The starting design was a 63-residue minibinder of three helices, for which modelling found no settled position on its target, the effector component of propane 2-monooxygenase from Rhodococcus jostii.

Target sequence: MSMQFGSSTEFSNMCGVTLMNTPIGRVVAEVMGAKDGVELTEYPSMIRVDGQRLLDFDYEELTDALGQEFDGSIFEEISSTHYGRMVHLDEKTLLFASPEDAAEYIGFDLTAQ

Starting binder sequence: SSLEEAIEEMIEMIQILAEKDKEIKREFKRFKRKLKENIFTEEDLYILAKQKLNDFKRFLASQ

In silico complex, binder last:
């Protein structure tokens, strides 16, 4: 048994976001839920998406799945709360489990400056 | 209402956590903006507040 205090290894490697349980939110959740290590938890009005180390919300992929344009404005509308470090780029939103991973991925040009 | 009081208490606890960490403070400001920009039922607000509180606790535990 290699369990450590608080099983914090699982939390330190996880990230997650809560989406509105609307037609658009369900499409996003379905796309993400098909990926390795992604867990979905459905509530009456919201869908929780939890992932390992990184959730990559690729706008081109989501546009294809939705059948209409999906961009950062739409992601902002359907997302509510999250844990992890969120990085907004032109073509995707990335949600990292660790601030260090976010900084290493794109350096110091994060939008939250 | 008792649900409204529970929501308010959770928001107060989140505020306390936000004062302990700059990144949590930034995300709490974003969260408050979303609460103002959207119309939520009390049930939805309860779920959101509980999730946000737990999300911040998870973040702090992972540091």
């Amino acid at each position: 048994m290699s369990m450590q205090f608080g099983s914090s290894t699982e939390f330190s490697n996880m990230c997650g976001v809560t989406l509105m349980n609307t037609p658009i939110g369900r499409v996003v959740a379905e796309v993400m839920g098909a990926k390795d290590g992604v867990e979905l938890t459905e509530y009456p009005s919201m869908i929780r998406v939890d992932g390992q180390r990184l959730l990559d919300f690729d706008y081109e992929e989501l546009t294809d799945a939705l059948g209409q344009e999906f961009d950062g404005s739409i992601f902002e509308e359907i997302s509510s709360t999250h844990y992890g470090r969120m990085v907004h780029l032109d073509e995707k939103t990335l949600l990292f489990a660790s601030p260090e991973d976010a900084a290493e991925y794109i350096g110091f040009d994060l939008t939250a400056q | 209402s008792s649900l409204e009081e529970a929501i308010e208490e959770m928001i107060e606890m989140i505020q306390i956590l936000a004062e302990k960490d700059k990144e949590i403070k930034r995300e709490f400001k974003r969260f408050k903006r979303k609460l103002k920009e959207n119309i939520f039922t009390e049930e939805d607000l309860y779920i959101l507040a509980k999730q946000k509180l737990n999300d911040f606790k998870r973040f702090l535990a992972s540091q």

All structures and binding outcomes described here were computed, and none was checked by experiment.

## Candidate 1: F59Y

Binder Phe59, in helix 3, had no assignable partners because the starting pose was uncertain. F59Y was predicted to boost binding greatly, and this candidate became the best design so far. The binder now took a defined position, with Tyr59 against target Arg85. Tyrosine keeps the aromatic ring and adds a hydroxyl, which may have suited the polar surroundings of an arginine, although no hydrogen bond appeared to explain so large a gain.

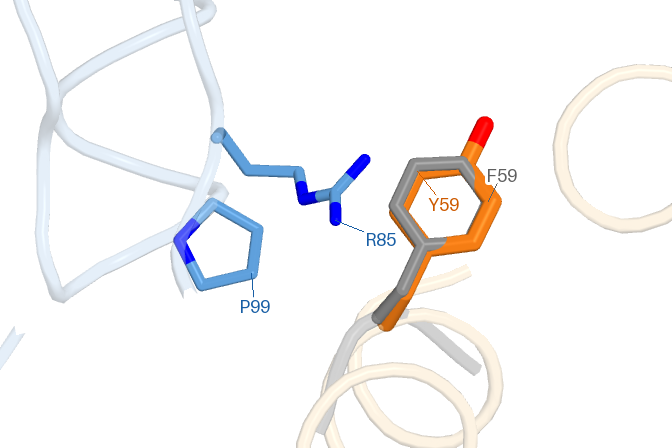
F59Y near target Arg85 and Pro99, with the old binder overlaid on the new pose, the old side chain gray, the new one orange and target residues blue. Only one of the repeated predictions is pictured each time, with dashes for its possible hydrogen bonds; some don't hold up in repeat predictions, and the text doesn't count them.

## Candidate 2: D44E and K52A

In binder helix 3, Asp44 rested on target Tyr43, while Lys52 hydrogen-bonded to the backbone of target His82 and lay near the like charge of Arg85. The pair of substitutions was expected to hurt and was dropped. In a shifted pose, Glu44 hydrogen-bonded to target Ser45 and touched Met46, but Ala52 only grazed Thr81. Helix 2 gained hydrogen bonds to the target backbone yet lost salt bridges to Arg85 and Glu76. Removing the lysine's anchor plausibly allowed this shift.

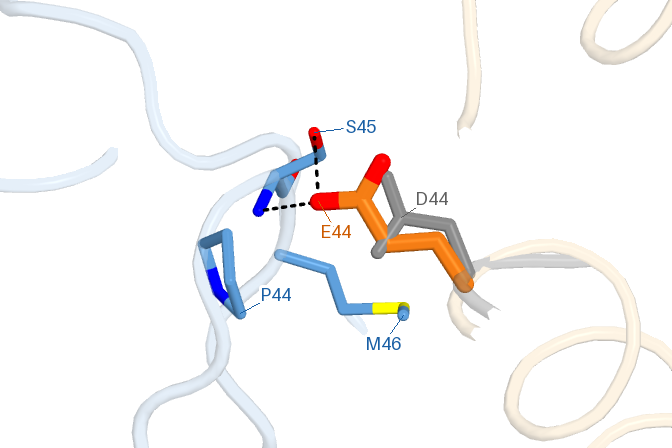
D44E with target Pro44, Ser45 and Met46, the old binder overlaid on the new pose.

## Candidate 3: A18S and D55H

Binder Ala18, in helix 1, had no lasting target contact. Asp55, in helix 3, lay against target Tyr83 and Gly84, hydrogen-bonded to the Gly84 backbone and formed a salt bridge with Arg85. The candidate was predicted to be strongly deleterious and was discarded. No reliable pose remained. Histidine lacks the negative charge needed for that salt bridge, a likely cause, though A18S may have contributed.

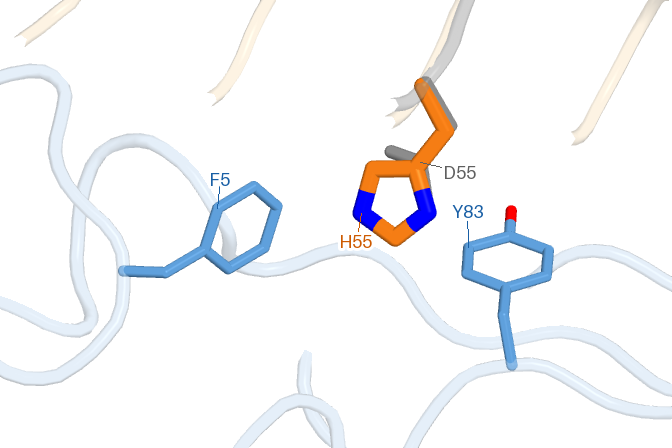
D55H with target Phe5 and Tyr83, the old binder overlaid on the new pose.

## Candidate 4: N38M and N54I

The binder's loop residue Asn38 brushed target Met20 and Ser80, and Asn54 in helix 3 lightly touched Phe11. Making both hydrophobic was predicted to diminish binding sharply, so the asparagines stayed. The binder could no longer be placed with confidence, a loss that such faint contacts did not explain.

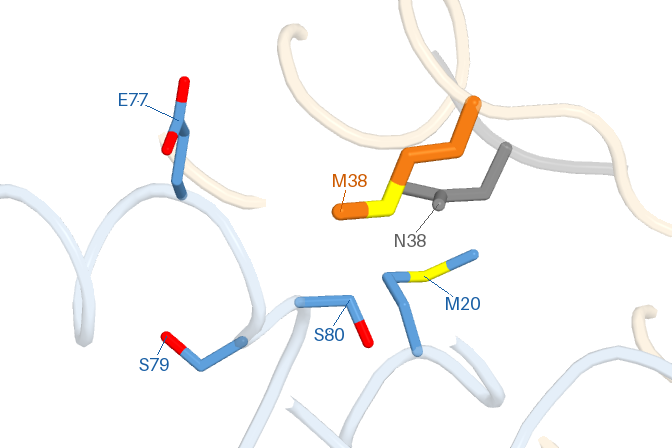
N38M with target Met20, Glu77, Ser79 and Ser80.

## Candidate 5: L35Q

Leu35, in binder helix 2, sat against target Thr81. Its replacement by glutamine was expected to hurt badly and was not kept. The model gave no dependable pose. A polar amide was probably costly where leucine had supplied nonpolar packing, whether against the target or between the binder's own helices.

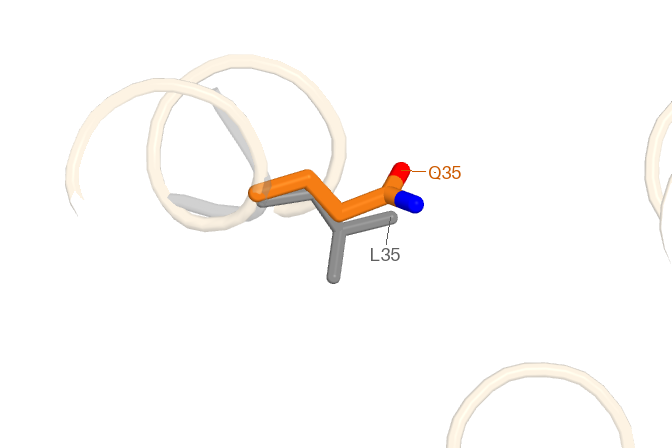
L35Q, with the old binder overlaid on the new pose and no target residue near enough to draw.

## Candidate 6: E27Q and D44L

Binder Glu27, in helix 2, formed a salt bridge with target Arg85, and Asp44 touched Tyr43. Predicted to be highly deleterious, the two substitutions were set aside. The pose became uncertain. Neutralizing a partner of Arg85 or putting a nonpolar side chain at position 44 could each have been responsible.

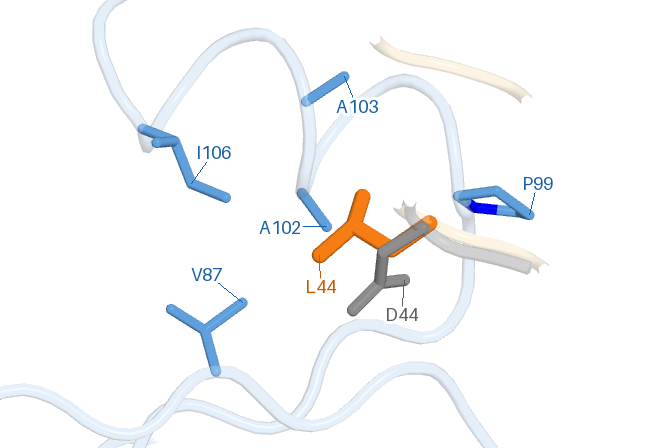
D44L with target Val87, Pro99, Ala102, Ala103 and Ile106, the old binder overlaid on the new pose.

## Candidate 7: E42D and Q51A

In binder helix 3, Glu42 had no regular target partner, whereas Gln51 hydrogen-bonded to target Arg48 and leaned on Tyr83. This candidate was predicted, with some doubt, to diminish binding and was not carried forward. Asp42 likewise found no partner, and Ala51 kept Tyr83 but lost the bond to Arg48. Other contacts came and went, with binder Arg33 losing its salt bridge to target Glu76. The lost polar contacts may have outweighed the gains.

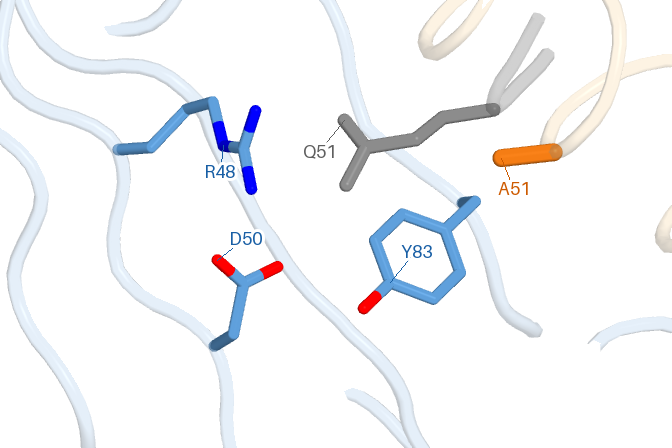
Q51A with target Arg48, Asp50 and Tyr83.

## Candidate 8: R30K and D44M

Arg30, in binder helix 2, formed a salt bridge with target Glu76 and hydrogen bonds to Ser79 and the Ser80 backbone. Binder Asp44 still rested on target Tyr43. Together the substitutions were expected to hurt severely, and neither was retained. No clear pose emerged. Lysine keeps the charge but cannot reproduce arginine's spread of hydrogen-bond donors, which may have mattered, though the methionine's effect could not be separated.

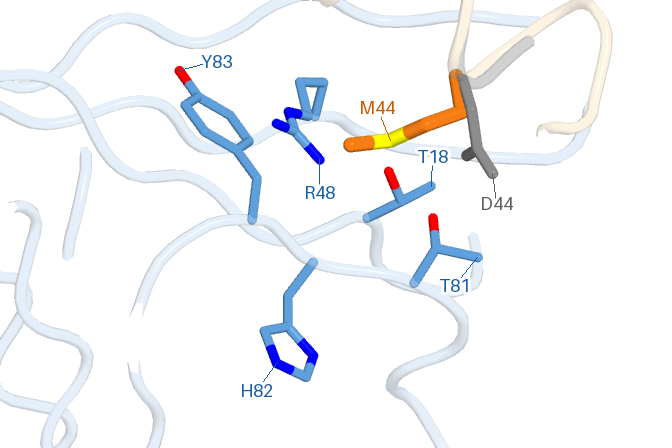
D44M with target Thr18, Arg48, Thr81, His82 and Tyr83, the old binder overlaid on the new pose.

## Candidate 9: A6E and D44E

Binder Ala6, in helix 1, made no consistent target contact, and Asp44 reached only Tyr43. The combination was predicted to be highly beneficial and became the best design so far. Glu6 remained outside the interface. Glu44 lay against target Tyr43, Ser45 and Met46 and hydrogen-bonded to both the side chain and backbone of Ser45. Binder Asn38 and Phe40 settled onto target Met20, and Ile47 onto Met46, while binder Asp55 and Arg58 gave up some contacts.

Glutamate's extra methylene probably brought the carboxylate within reach of Ser45, although A6E may also have helped. This outcome pointed to K52A as the likelier liability in candidate 2.

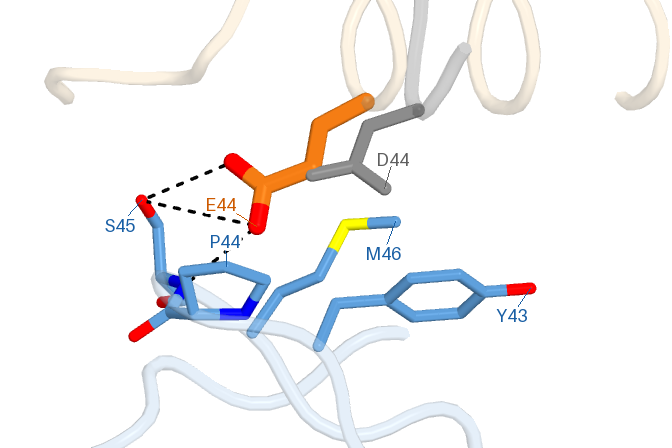
D44E with target Tyr43, Pro44, Ser45 and Met46.

## Candidate 10: I47V

Ile47, in binder helix 3, nestled against target Tyr43, Met46 and Arg48. Shortening it to valine was tentatively predicted to be deleterious, and isoleucine stayed. Val47 touched the same residues, and binder Asn54 gained packing against target Phe11. The contacts thus offered no clear explanation, but the smaller side chain may have filled the site less well.

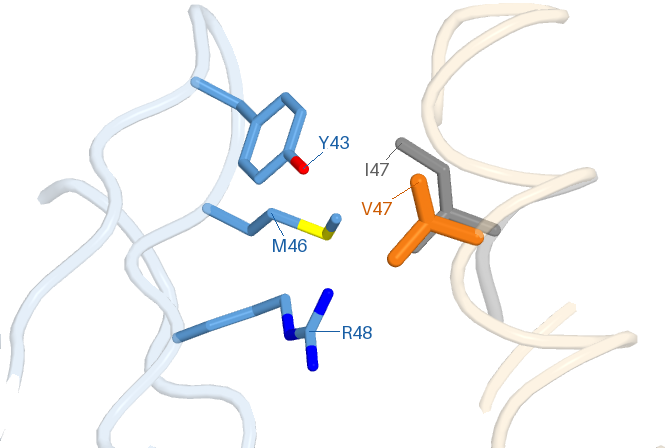
I47V with target Tyr43, Met46 and Arg48.

## Candidate 11: Q51L and D55A

Binder Gln51 and Asp55 both touched target Tyr83, and Asp55 also held the Gly84 backbone and Arg85. Replacing them was predicted to diminish binding greatly, leaving the best design so far unchanged. The binder had no well-defined placement. As in candidate 3, loss of the Asp55 carboxylate was a likely cause, but again a second substitution accompanied it.

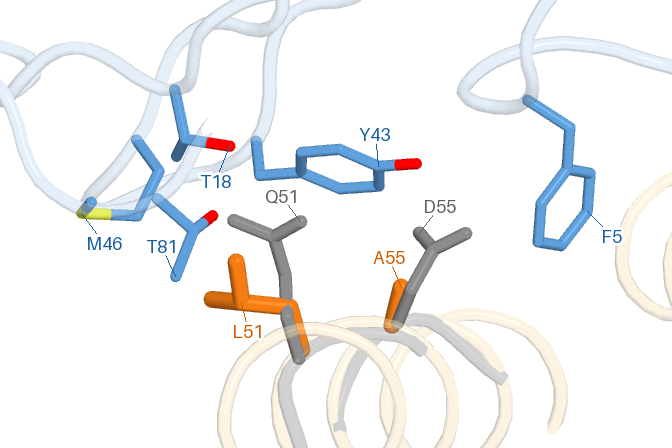
Q51L and D55A with target Phe5, Thr18, Tyr43, Met46 and Thr81, the old binder overlaid on the new pose.

## Candidate 12: E23N and K34H

In binder helix 2, Glu23 lay against the like-charged target Asp109. Lys34 formed a salt bridge with target Glu76, hydrogen-bonded to the backbones of Glu76 and Ser79 and touched Ser80. This pair was expected to hurt a great deal and was rejected. Its pose was unresolved. Any relief of repulsion at position 23 was presumably outweighed by exchanging the long, charged lysine for a shorter, mostly neutral ring.

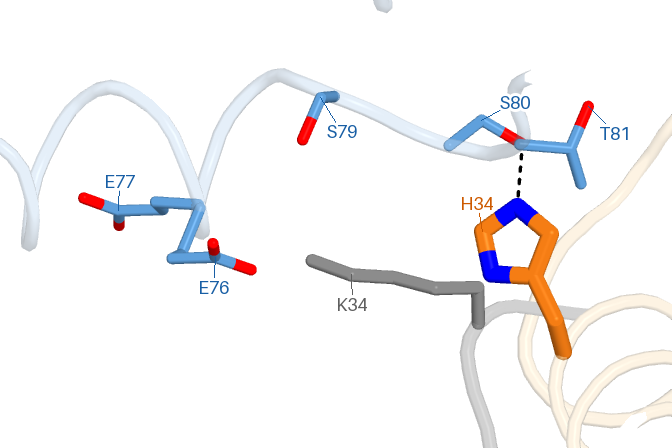
K34H with target Glu76, Glu77, Ser79, Ser80 and Thr81.

## Candidate 13: E4S and I24L

Neither Glu4 in binder helix 1 nor Ile24 in helix 2 had a persistent target contact. The substitutions were predicted to boost binding, and both entered the best design so far. Ser4 stayed out of the interface, while Leu24 just reached target Arg85. That slight touch hardly explained the gain. A subtle change in helix packing was possible, and neither substitution could be credited alone.

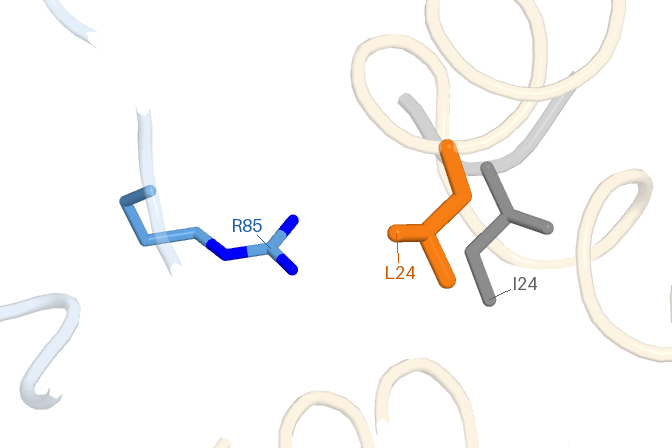
I24L with target Arg85.

## Candidate 14: K34H and N38W

Binder Lys34 still engaged target Glu76, Ser79 and Ser80, and Asn38 now rested on Met20. The candidate was predicted to be strongly deleterious and was not adopted. No trustworthy pose was found. Histidine probably could not sustain the lysine's polar network, and tryptophan may have crowded the loop. Both ideas fitted earlier candidates, though neither position was changed alone.

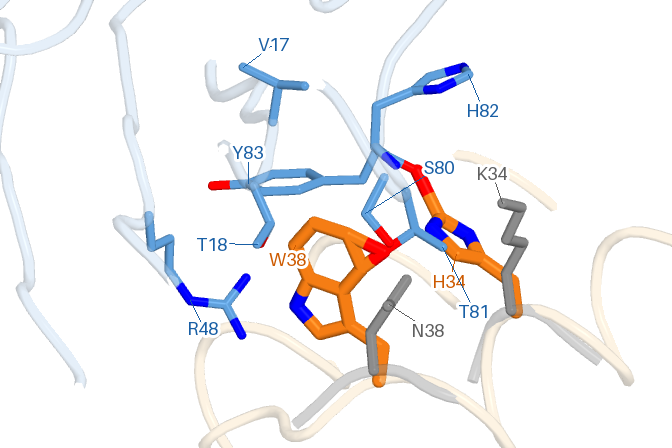
K34H and N38W with target Val17, Thr18, Arg48 and Ser80 through Tyr83, the old binder overlaid on the new pose.

## What the predictions favored

Candidate 13 was the best overall. It carried E4S, A6E, I24L, D44E and F59Y and was predicted to bind far better than the starting design, with a confidently modelled interface.

Final binder sequence: SSLSEEIEEMIEMIQILAEKDKELKREFKRFKRKLKENIFTEEELYILAKQKLNDFKRYLASQ

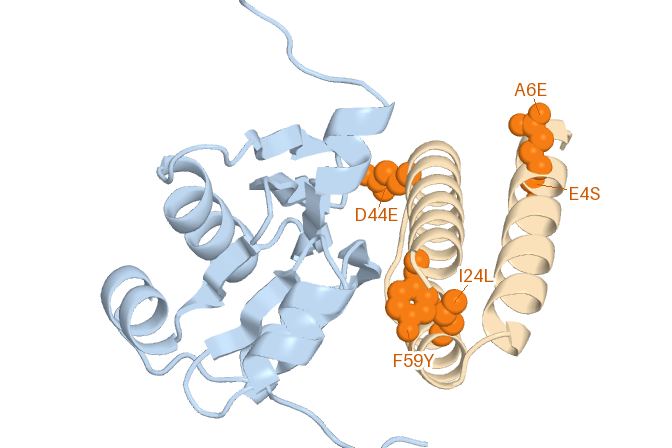
The whole final complex, with the target pale blue, the binder pale orange and side chains that differ from the start as orange spheres.

Binder helices 2 and 3 and their connecting loop carried the interface. On helix 2, the predictions favored long, positive side chains, with Arg30, Arg33 and Lys34 around target Glu76, and Arg30 and Lys34 also bonding to the nearby backbone. Target Arg85 was best served by acids at binder positions 27 and 55 and tyrosine at 59.

Nonpolar packing came from binder Phe31, Phe40, Ile47 and Leu48, across a target surface that included Met20, Tyr43, Met46 and Thr81. Polar anchors completed the site: binder Glu44 reached target Ser45, Lys52 held the His82 backbone, and Arg58 bonded to the backbones of Phe11, Ser12 and Met14.

The predictions disfavored glutamine at binder position 35, phenylalanine at 59 and probably valine at 47. On the less direct evidence of paired substitutions, they also argued against removing the charges at 27, 34, 52 or 55, exchanging Arg30 for lysine, or placing hydrophobic side chains at 38, 44, 51 or 54.